# Shaping a Nanobody Against Rpo11

Our target was DNA-directed RNA polymerase subunit Rpo11, from a Thermoproteota archaeon.

Target sequence: MEIIVKERTENSLLLTFKGIDLGFLYLLARELLENKNVTNAWARKPHFLIDEVEFFIATKEEDPLKIIDEKIKEIQNKFLKLKKDIEKIAKI

Starting nanobody, numbered sequentially along its chain: QVQLQESGGGLVQAGGSLRLSCAASGSISGILIMGWYRQAPGKQRELLASILSFGIILYADSVKDRFTISRDNAKNTVYLQINSLKPEDTAVYYCNSYVLLSSGTIGRYWGQGTQVTVSS

Folding the sequences together gives this model.
Amino acid sequence: MEIIVKERTENSLLLTFKGIDLGFLYLLARELLENKNVTNAWARKPHFLIDEVEFFIATKEEDPLKIIDEKIKEIQNKFLKLKKDIEKIAKI
Amino acid sequence: QVQLQESGGGLVQAGGSLRLSCAASGSISGILIMGWYRQAPGKQRELLASILSFGIILYADSVKDRFTISRDNAKNTVYLQINSLKPEDTAVYYCNSYVLLSSGTIGRYWGQGTQVTVSS
Repeated sequence: MEIIVKERTENSLLLTFKGIDLGFLYLLARELLENKNVTNAWARKPHFLIDEVEFFIATKEEDPLKIIDEKIKEIQNKFLKLKKDIEKIAKI
Repeated sequence: QVQLQESGGGLVQAGGSLRLSCAASGSISGILIMGWYRQAPGKQRELLASILSFGIILYADSVKDRFTISRDNAKNTVYLQINSLKPEDTAVYYCNSYVLLSSGTIGRYWGQGTQVTVSS
């Protein structure tokens, strides 16, 4: 997976992803929008034949990099908990 | 307190390479984000590369094919390999990190910078 910073300001970040599904980035954008510091977030695929997804986040005051990192870590912890819960069921 | 210390800068001829290092020390419970920025005279500081807490790497479009970021978690150190250097790469290179302090607070810290000068 490759991630390129196309544009960055103090409160916004435009990224291009290669090697990731559009559906995952839609989920990430929706999760980010639950944070009151996030004013805008979206993902789009500019061309369906090109392995490229654009992702945008804008914030009020916080650094968008910090907010993305915190949200992905939160999502990762949820999946780790789900994995442990499924493993308990499989051992019964 | 947390301190970031850059090293590895210097004078190099165009086409050359340098490896920059940034070591974090102090009352650290964890390092979340480490990154490299540069500032040329009269320009704003720009992000070059960053490693997020779970290992996702981002590059600025201008440097993605020439620069490589890596980290050594055991040493709390981030590296920037800068290849095929051009006179336009002349700048002060800064390390930046978001750090989880022993107090439980997240702080953002800058190093003092290391000069990279590329001669033609």

Every structure and effect here was predicted, and none was measured.

## 1. S50G+L52F+S53T+F54H

We began in CDR2 with S50G+L52F+S53T+F54H, and predicted binding was far weaker. The binder's S53 had hydrogen-bonded to target D69, while the other three positions had only grazed the target's helix. The variant could not be placed reliably, and we could not single out one mutation, so the starting nanobody remained our working design.

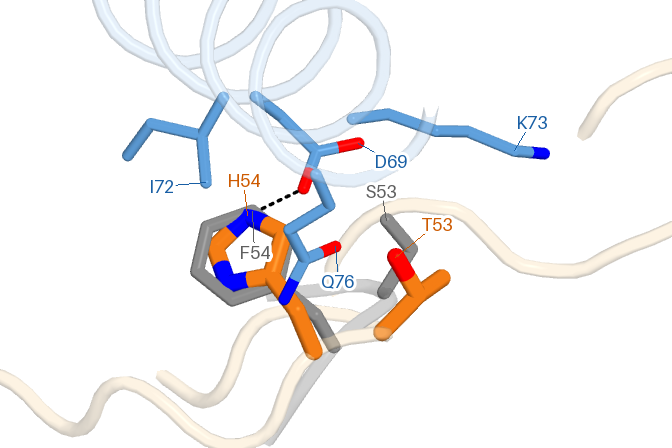
F54H and S53T beside target D69, I72, K73 and Q76, with old side chains in gray, new ones in orange and target residues in blue. The close-ups each come from a single predicted structure, whose polar contacts are dashed; the discussion ignores those that don't recur across predictions.

## 2. S53G

S53G alone was strongly disfavored by the calculation. Serine had held target D69 through both backbone and side chain. Glycine removed the hydroxyl and probably loosened the loop, which may be why no dependable complex emerged.

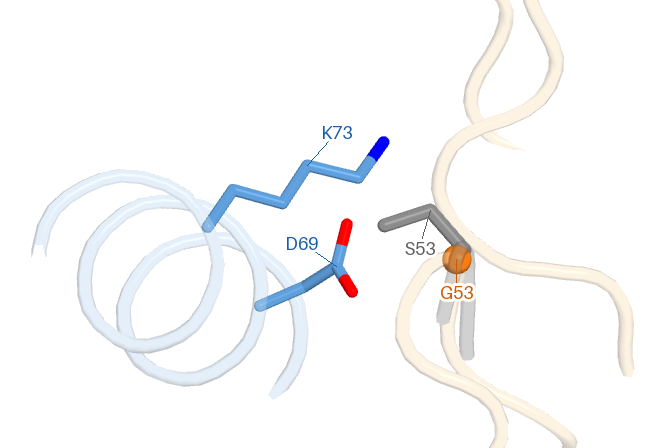
S53G with target D69 and K73.

## 3. L52F

With L52F next door, the nanobody was less likely to bind, by the model. Leucine had only brushed target L65 and D69, yet phenylalanine left the binding mode uncertain. Perhaps the rigid ring did not fit the space.

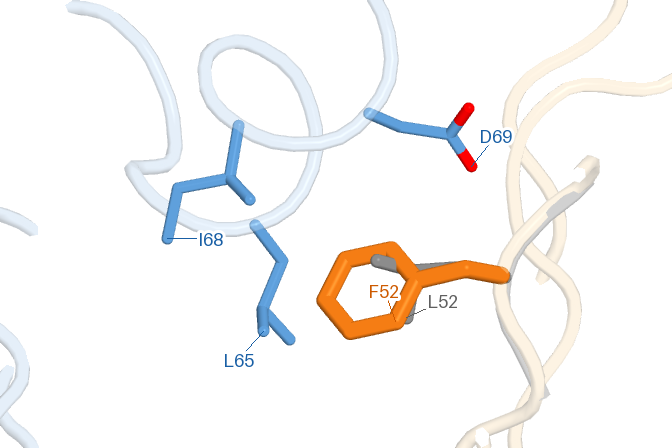
L52F near target L65, I68 and D69.

## 4. S53N

S53N made predicted binding much weaker. Asparagine can form hydrogen bonds too, but it gave no convincing placement. Its longer amide presumably could not reproduce serine's close fit to target D69.

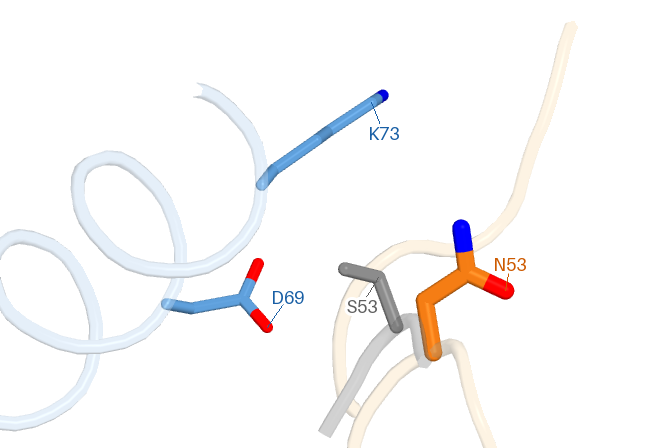
S53N, laid onto the earlier design's pose, with target D69 and K73.

## 5. I33M

Over in CDR1, the calculation heavily disfavored I33M. Isoleucine had rested against target D69, and with methionine the model found no trustworthy arrangement. A compact, branched side chain may have braced this spot better than a long, flexible one.

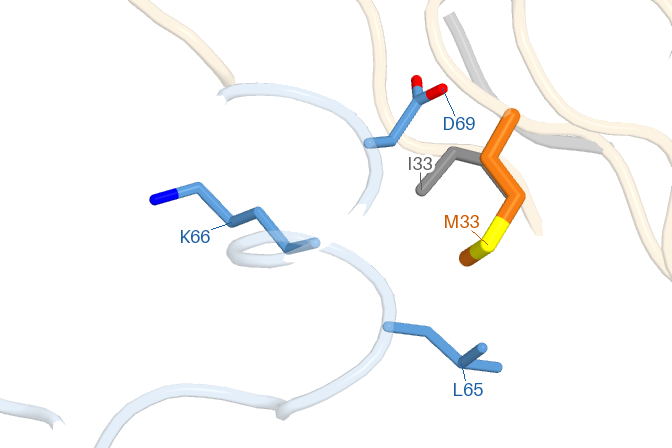
I33M beside target L65, K66 and D69.

## 6. Y98Q

Y98Q, in CDR3, left the design far less likely to bind, by the model. Tyrosine had done two jobs, hydrogen-bonding to target D63 and lying against both D63 and K66. Glutamine offered a polar tip without the broad ring, a plausible reason why the complex became uncertain.

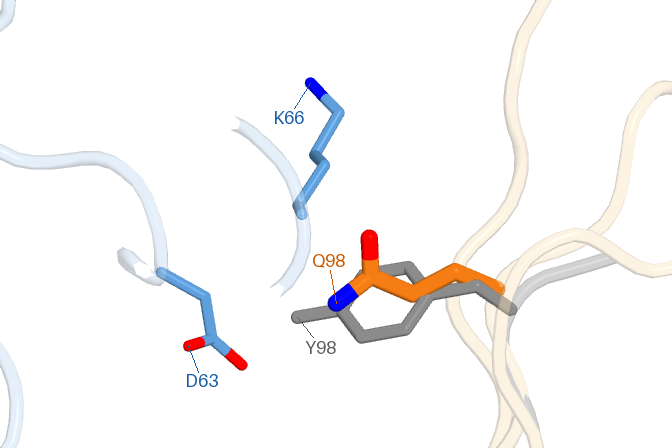
Y98Q with target D63 and K66.

## 7. L52T

Back in CDR2, predicted binding fell sharply with L52T. Leucine's light touch on target L65 and D69 hardly explained so large a loss, and the variant had no reliable structure to inspect. Threonine may have been too short and polar to cover this patch.

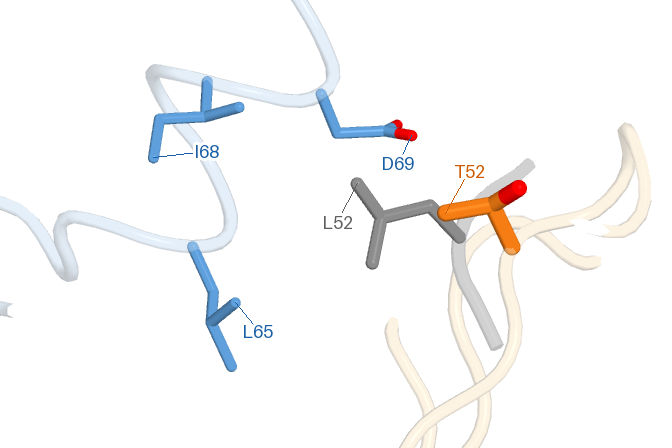
L52T, laid onto the earlier design's pose, near target L65, I68 and D69.

## 8. L58I

L58I left predicted binding about the same. This CDR2 leucine had reached a hydrophobic cluster of target I3, V5, L15 and L65, whereas isoleucine kept only I3. Apparently the full set of contacts was not essential, at least with a similarly greasy replacement. The working design kept leucine.

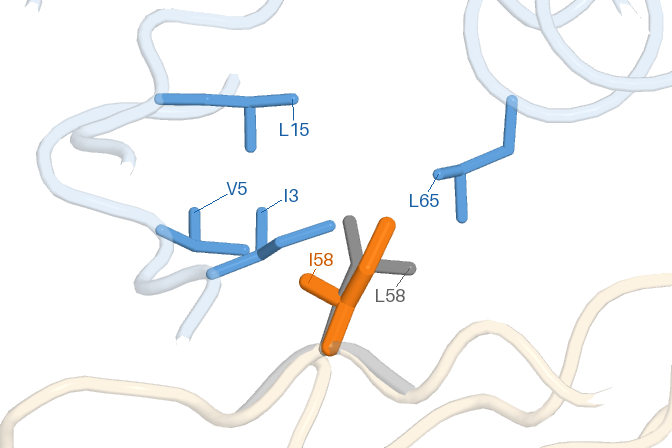
L58I among target I3, V5, L15 and L65.

## 9. L32I+F54Y+I56H+Y59F

The combination L32I+F54Y+I56H+Y59F was strongly disfavored by the calculation. Binder L32 and F54 had skimmed the target helix, I56 had leaned on target I72, and Y59 had paired its backbone with target I3 and V5. Putting a polar histidine against I72 was one suspect, but with four mutations and no credible complex, the cause stayed open.

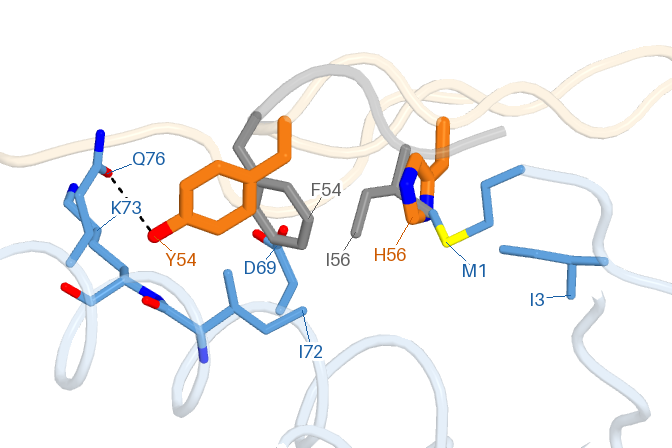
F54Y and I56H with target M1, I3, D69, I72, K73 and Q76.

## 10. Y98E

Predicted binding was also far weaker with Y98E. Glutamate might have paired with target K66, but it gave up tyrosine's ring and put a negative charge where a hydrogen bond to acidic target D63 had been. Either could explain why the model failed to seat the nanobody with confidence.

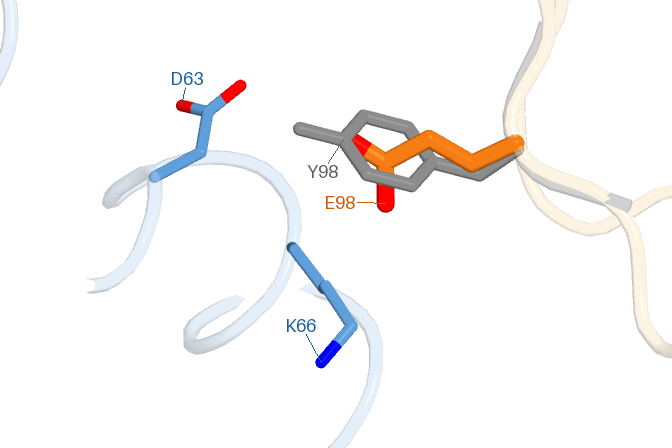
Y98E, laid onto the earlier design's pose, beside target D63 and K66.

## 11. L52N

L52N made binding much less likely, by the model. With asparagine replacing the leucine near target L65 and D69, the placement again became doubtful. An aromatic residue and two polar ones had now all lost here, suggesting that both leucine's shape and its hydrophobicity mattered.

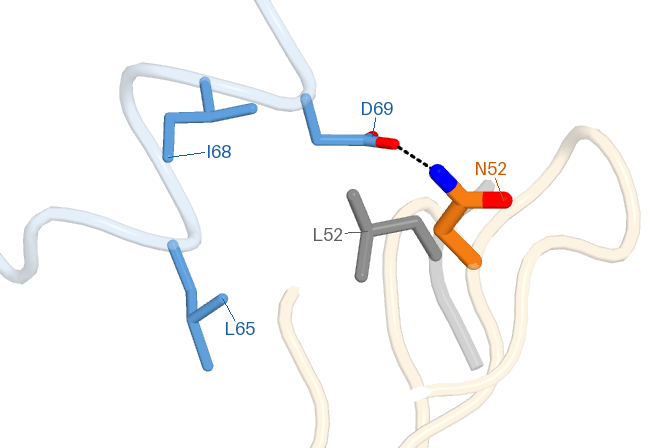
L52N with target L65, I68 and D69.

## 12. L32K

L32K, in CDR1, was favored by the calculation and entered the working design. Leucine had made glancing contact with target D69 and K73, while lysine sat near the like charge of K73, so the contacts did not explain the gain. A polar residue may simply have suited the rim of the interface.

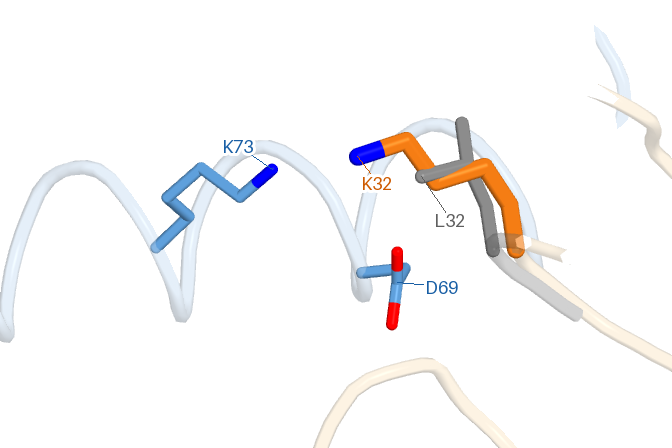
L32K near target D69 and K73.

## 13. F54L

With F54L, predicted binding was far stronger, and we carried it forward alongside L32K. In the working design, F54 had come to lie against target I72, K73 and Q76. Leucine kept those same partners, and binder I56 regained its contact with target I72. The smaller side chain probably let CDR2 settle more snugly onto the helix.

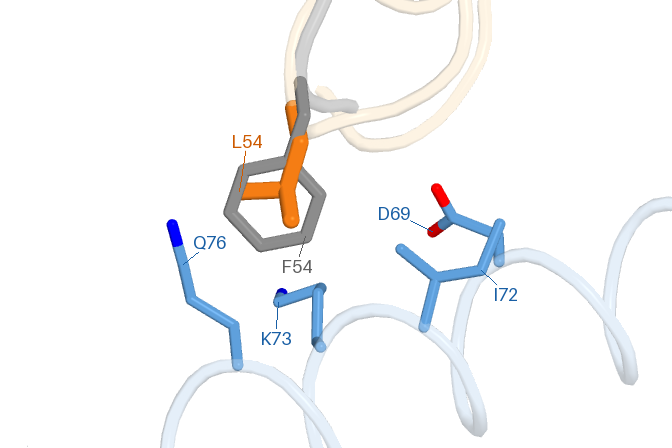
F54L beside target D69, I72, K73 and Q76.

## 14. K32Y+L52W+I56W+Y98K

The next step, K32Y+L52W+I56W+Y98K, was heavily disfavored by the calculation. Bulky tryptophans replaced the residues touching target L65 and I72, the tyrosine bonded to target D63 disappeared, and the lysine near target K73 went too. No dependable arrangement remained. Crowding and the loss of Y98 were both plausible causes, though this step could not separate them.

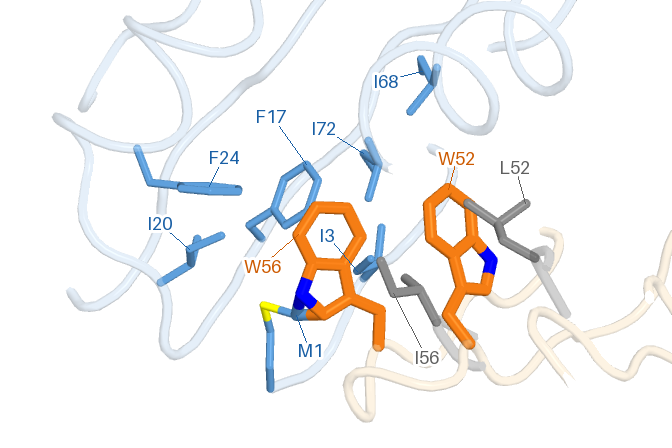
I56W and L52W among target M1, I3, F17, I20, F24, I68 and I72.

## 15. I33F+I57M+I106N+R108K

I33F+I57M+I106N+R108K weakened predicted binding and was set aside. Binder F33 added target K66 to its contacts with L65 and D69, M57 still grazed target I3, and N106 lost faint contacts with the helix. Binder K108 kept the salt bridge to target D63 while escaping the like charge of target R8, and binder S53 gained contact with target K73. Much of that looked helpful, so the contacts did not account for the decline.

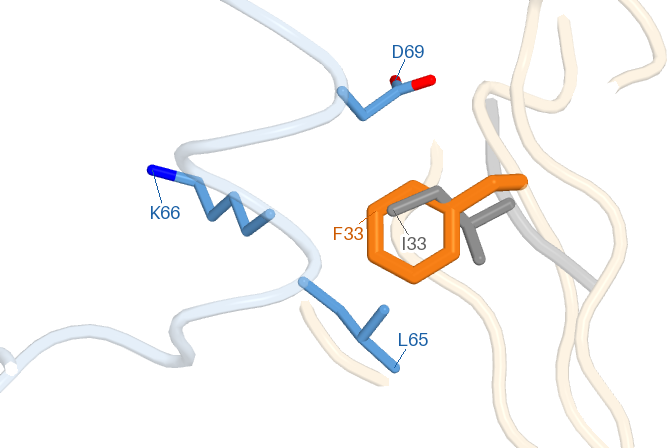
I33F with target L65, K66 and D69.

## 16. G30E+Y59M+S102R+I106T

G30E+Y59M+S102R+I106T made the nanobody more likely to bind, by the model, and all four mutations joined the working design. In CDR1, where glycine had made no lasting contact, E30 formed a salt bridge with target K73, and binder K32 no longer sat close to that charge. Framework Y37 also gained a hydrogen bond to target R8.

Binder M59 preserved the backbone bonds to target I3 and V5, which did not depend on the tyrosine ring. In CDR3, R102 had no steady partner and T106 merely brushed target K66. The salt bridge was an attractive explanation, but no variant isolated it.

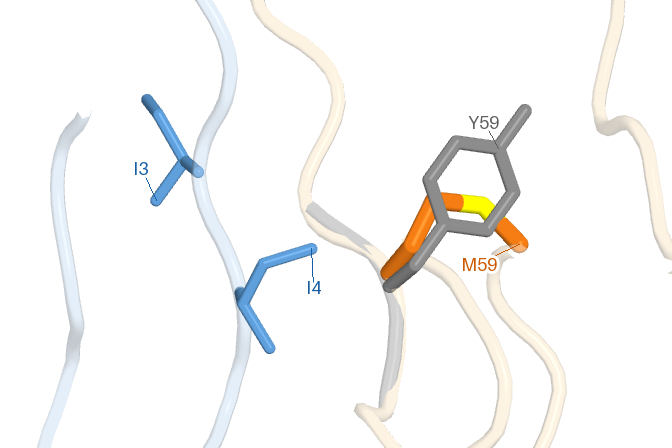
Y59M beside target I3 and I4.

## 17. K32H

The calculation was essentially indifferent to K32H, so lysine stayed. Light contacts with target D69 and E70 shifted to D69 and K73. Binder E30 lost its salt bridge to K73, while binder S53 gained a hydrogen bond and close contact there, changes that may have cancelled out.

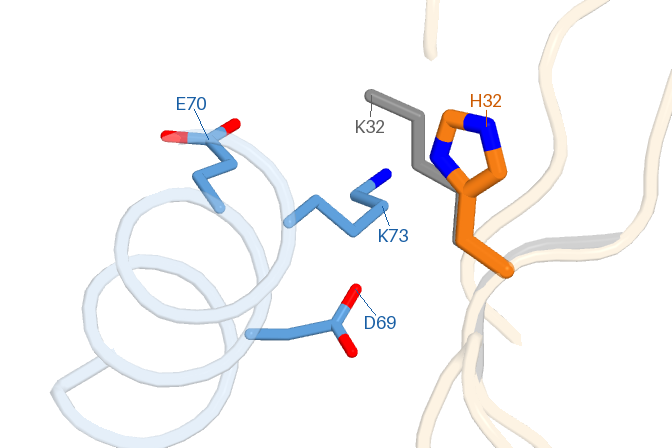
K32H near target D69, E70 and K73.

## 18. L54S

L54S gave much weaker predicted binding, and leucine was retained. It had covered target I72, K73 and Q76, whereas serine only skimmed D69, I72 and Q76. A small polar side chain likely left too much of this helical surface uncovered.

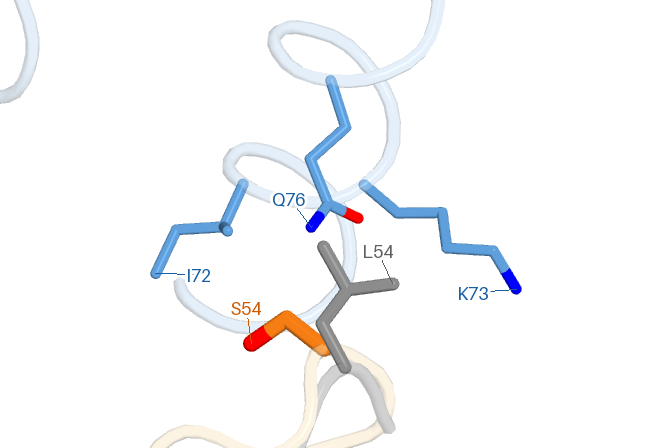
L54S with target I72, K73 and Q76.

## What the predictions favored

The best design carried G30E+L32K+F54L+Y59M+S102R+I106T. Its interface was modelled with confidence, and its predicted binding was far stronger than at the start.

Final sequence: QVQLQESGGGLVQAGGSLRLSCAASGSISEIKIMGWYRQAPGKQRELLASILSLGIILMADSVKDRFTISRDNAKNTVYLQINSLKPEDTAVYYCNSYVLLRSGTTGRYWGQGTQVTVSS

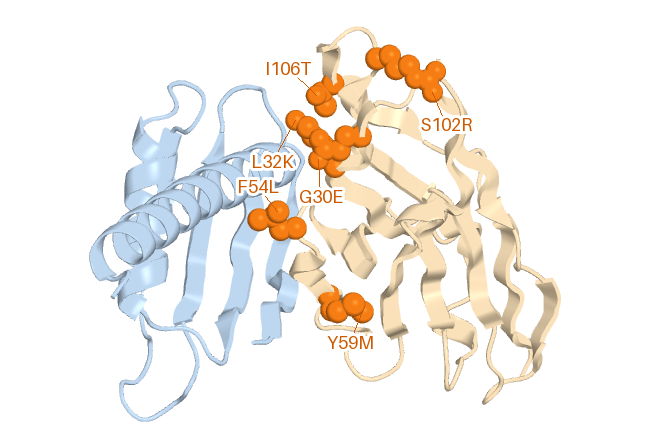
The whole final complex, with the target in pale blue, the binder in pale orange and side chains that differ from the start as orange spheres.

So what did Rpo11 want from a binder? Along its helix, the predictions favored a serine at binder position 53 to hydrogen-bond with target D69, surrounded by medium-sized aliphatic residues: I33, L52, L54 and I56. The clearest gain came at position 54, where leucine beat both phenylalanine and serine by a wide margin.

Along the target's strand, binder M59 and D61 supplied backbone pairing, D61 formed a salt bridge with target K6, and position 58 accepted leucine or isoleucine. At target D63, the favored design offered Y98, with its ring and hydroxyl, and the positive charge of R108. At the rim, lysine beat leucine at binder position 32, histidine did about as well as lysine, and an acidic residue at position 30 may have helped by facing target K73.

The predictions argued against glycine or asparagine at binder position 53, polar or aromatic residues at 52, methionine at 33, and glutamine or glutamate at 98. They also cautioned against judging by contacts alone: L52 began with only faint ones, yet every replacement tried there was disfavored.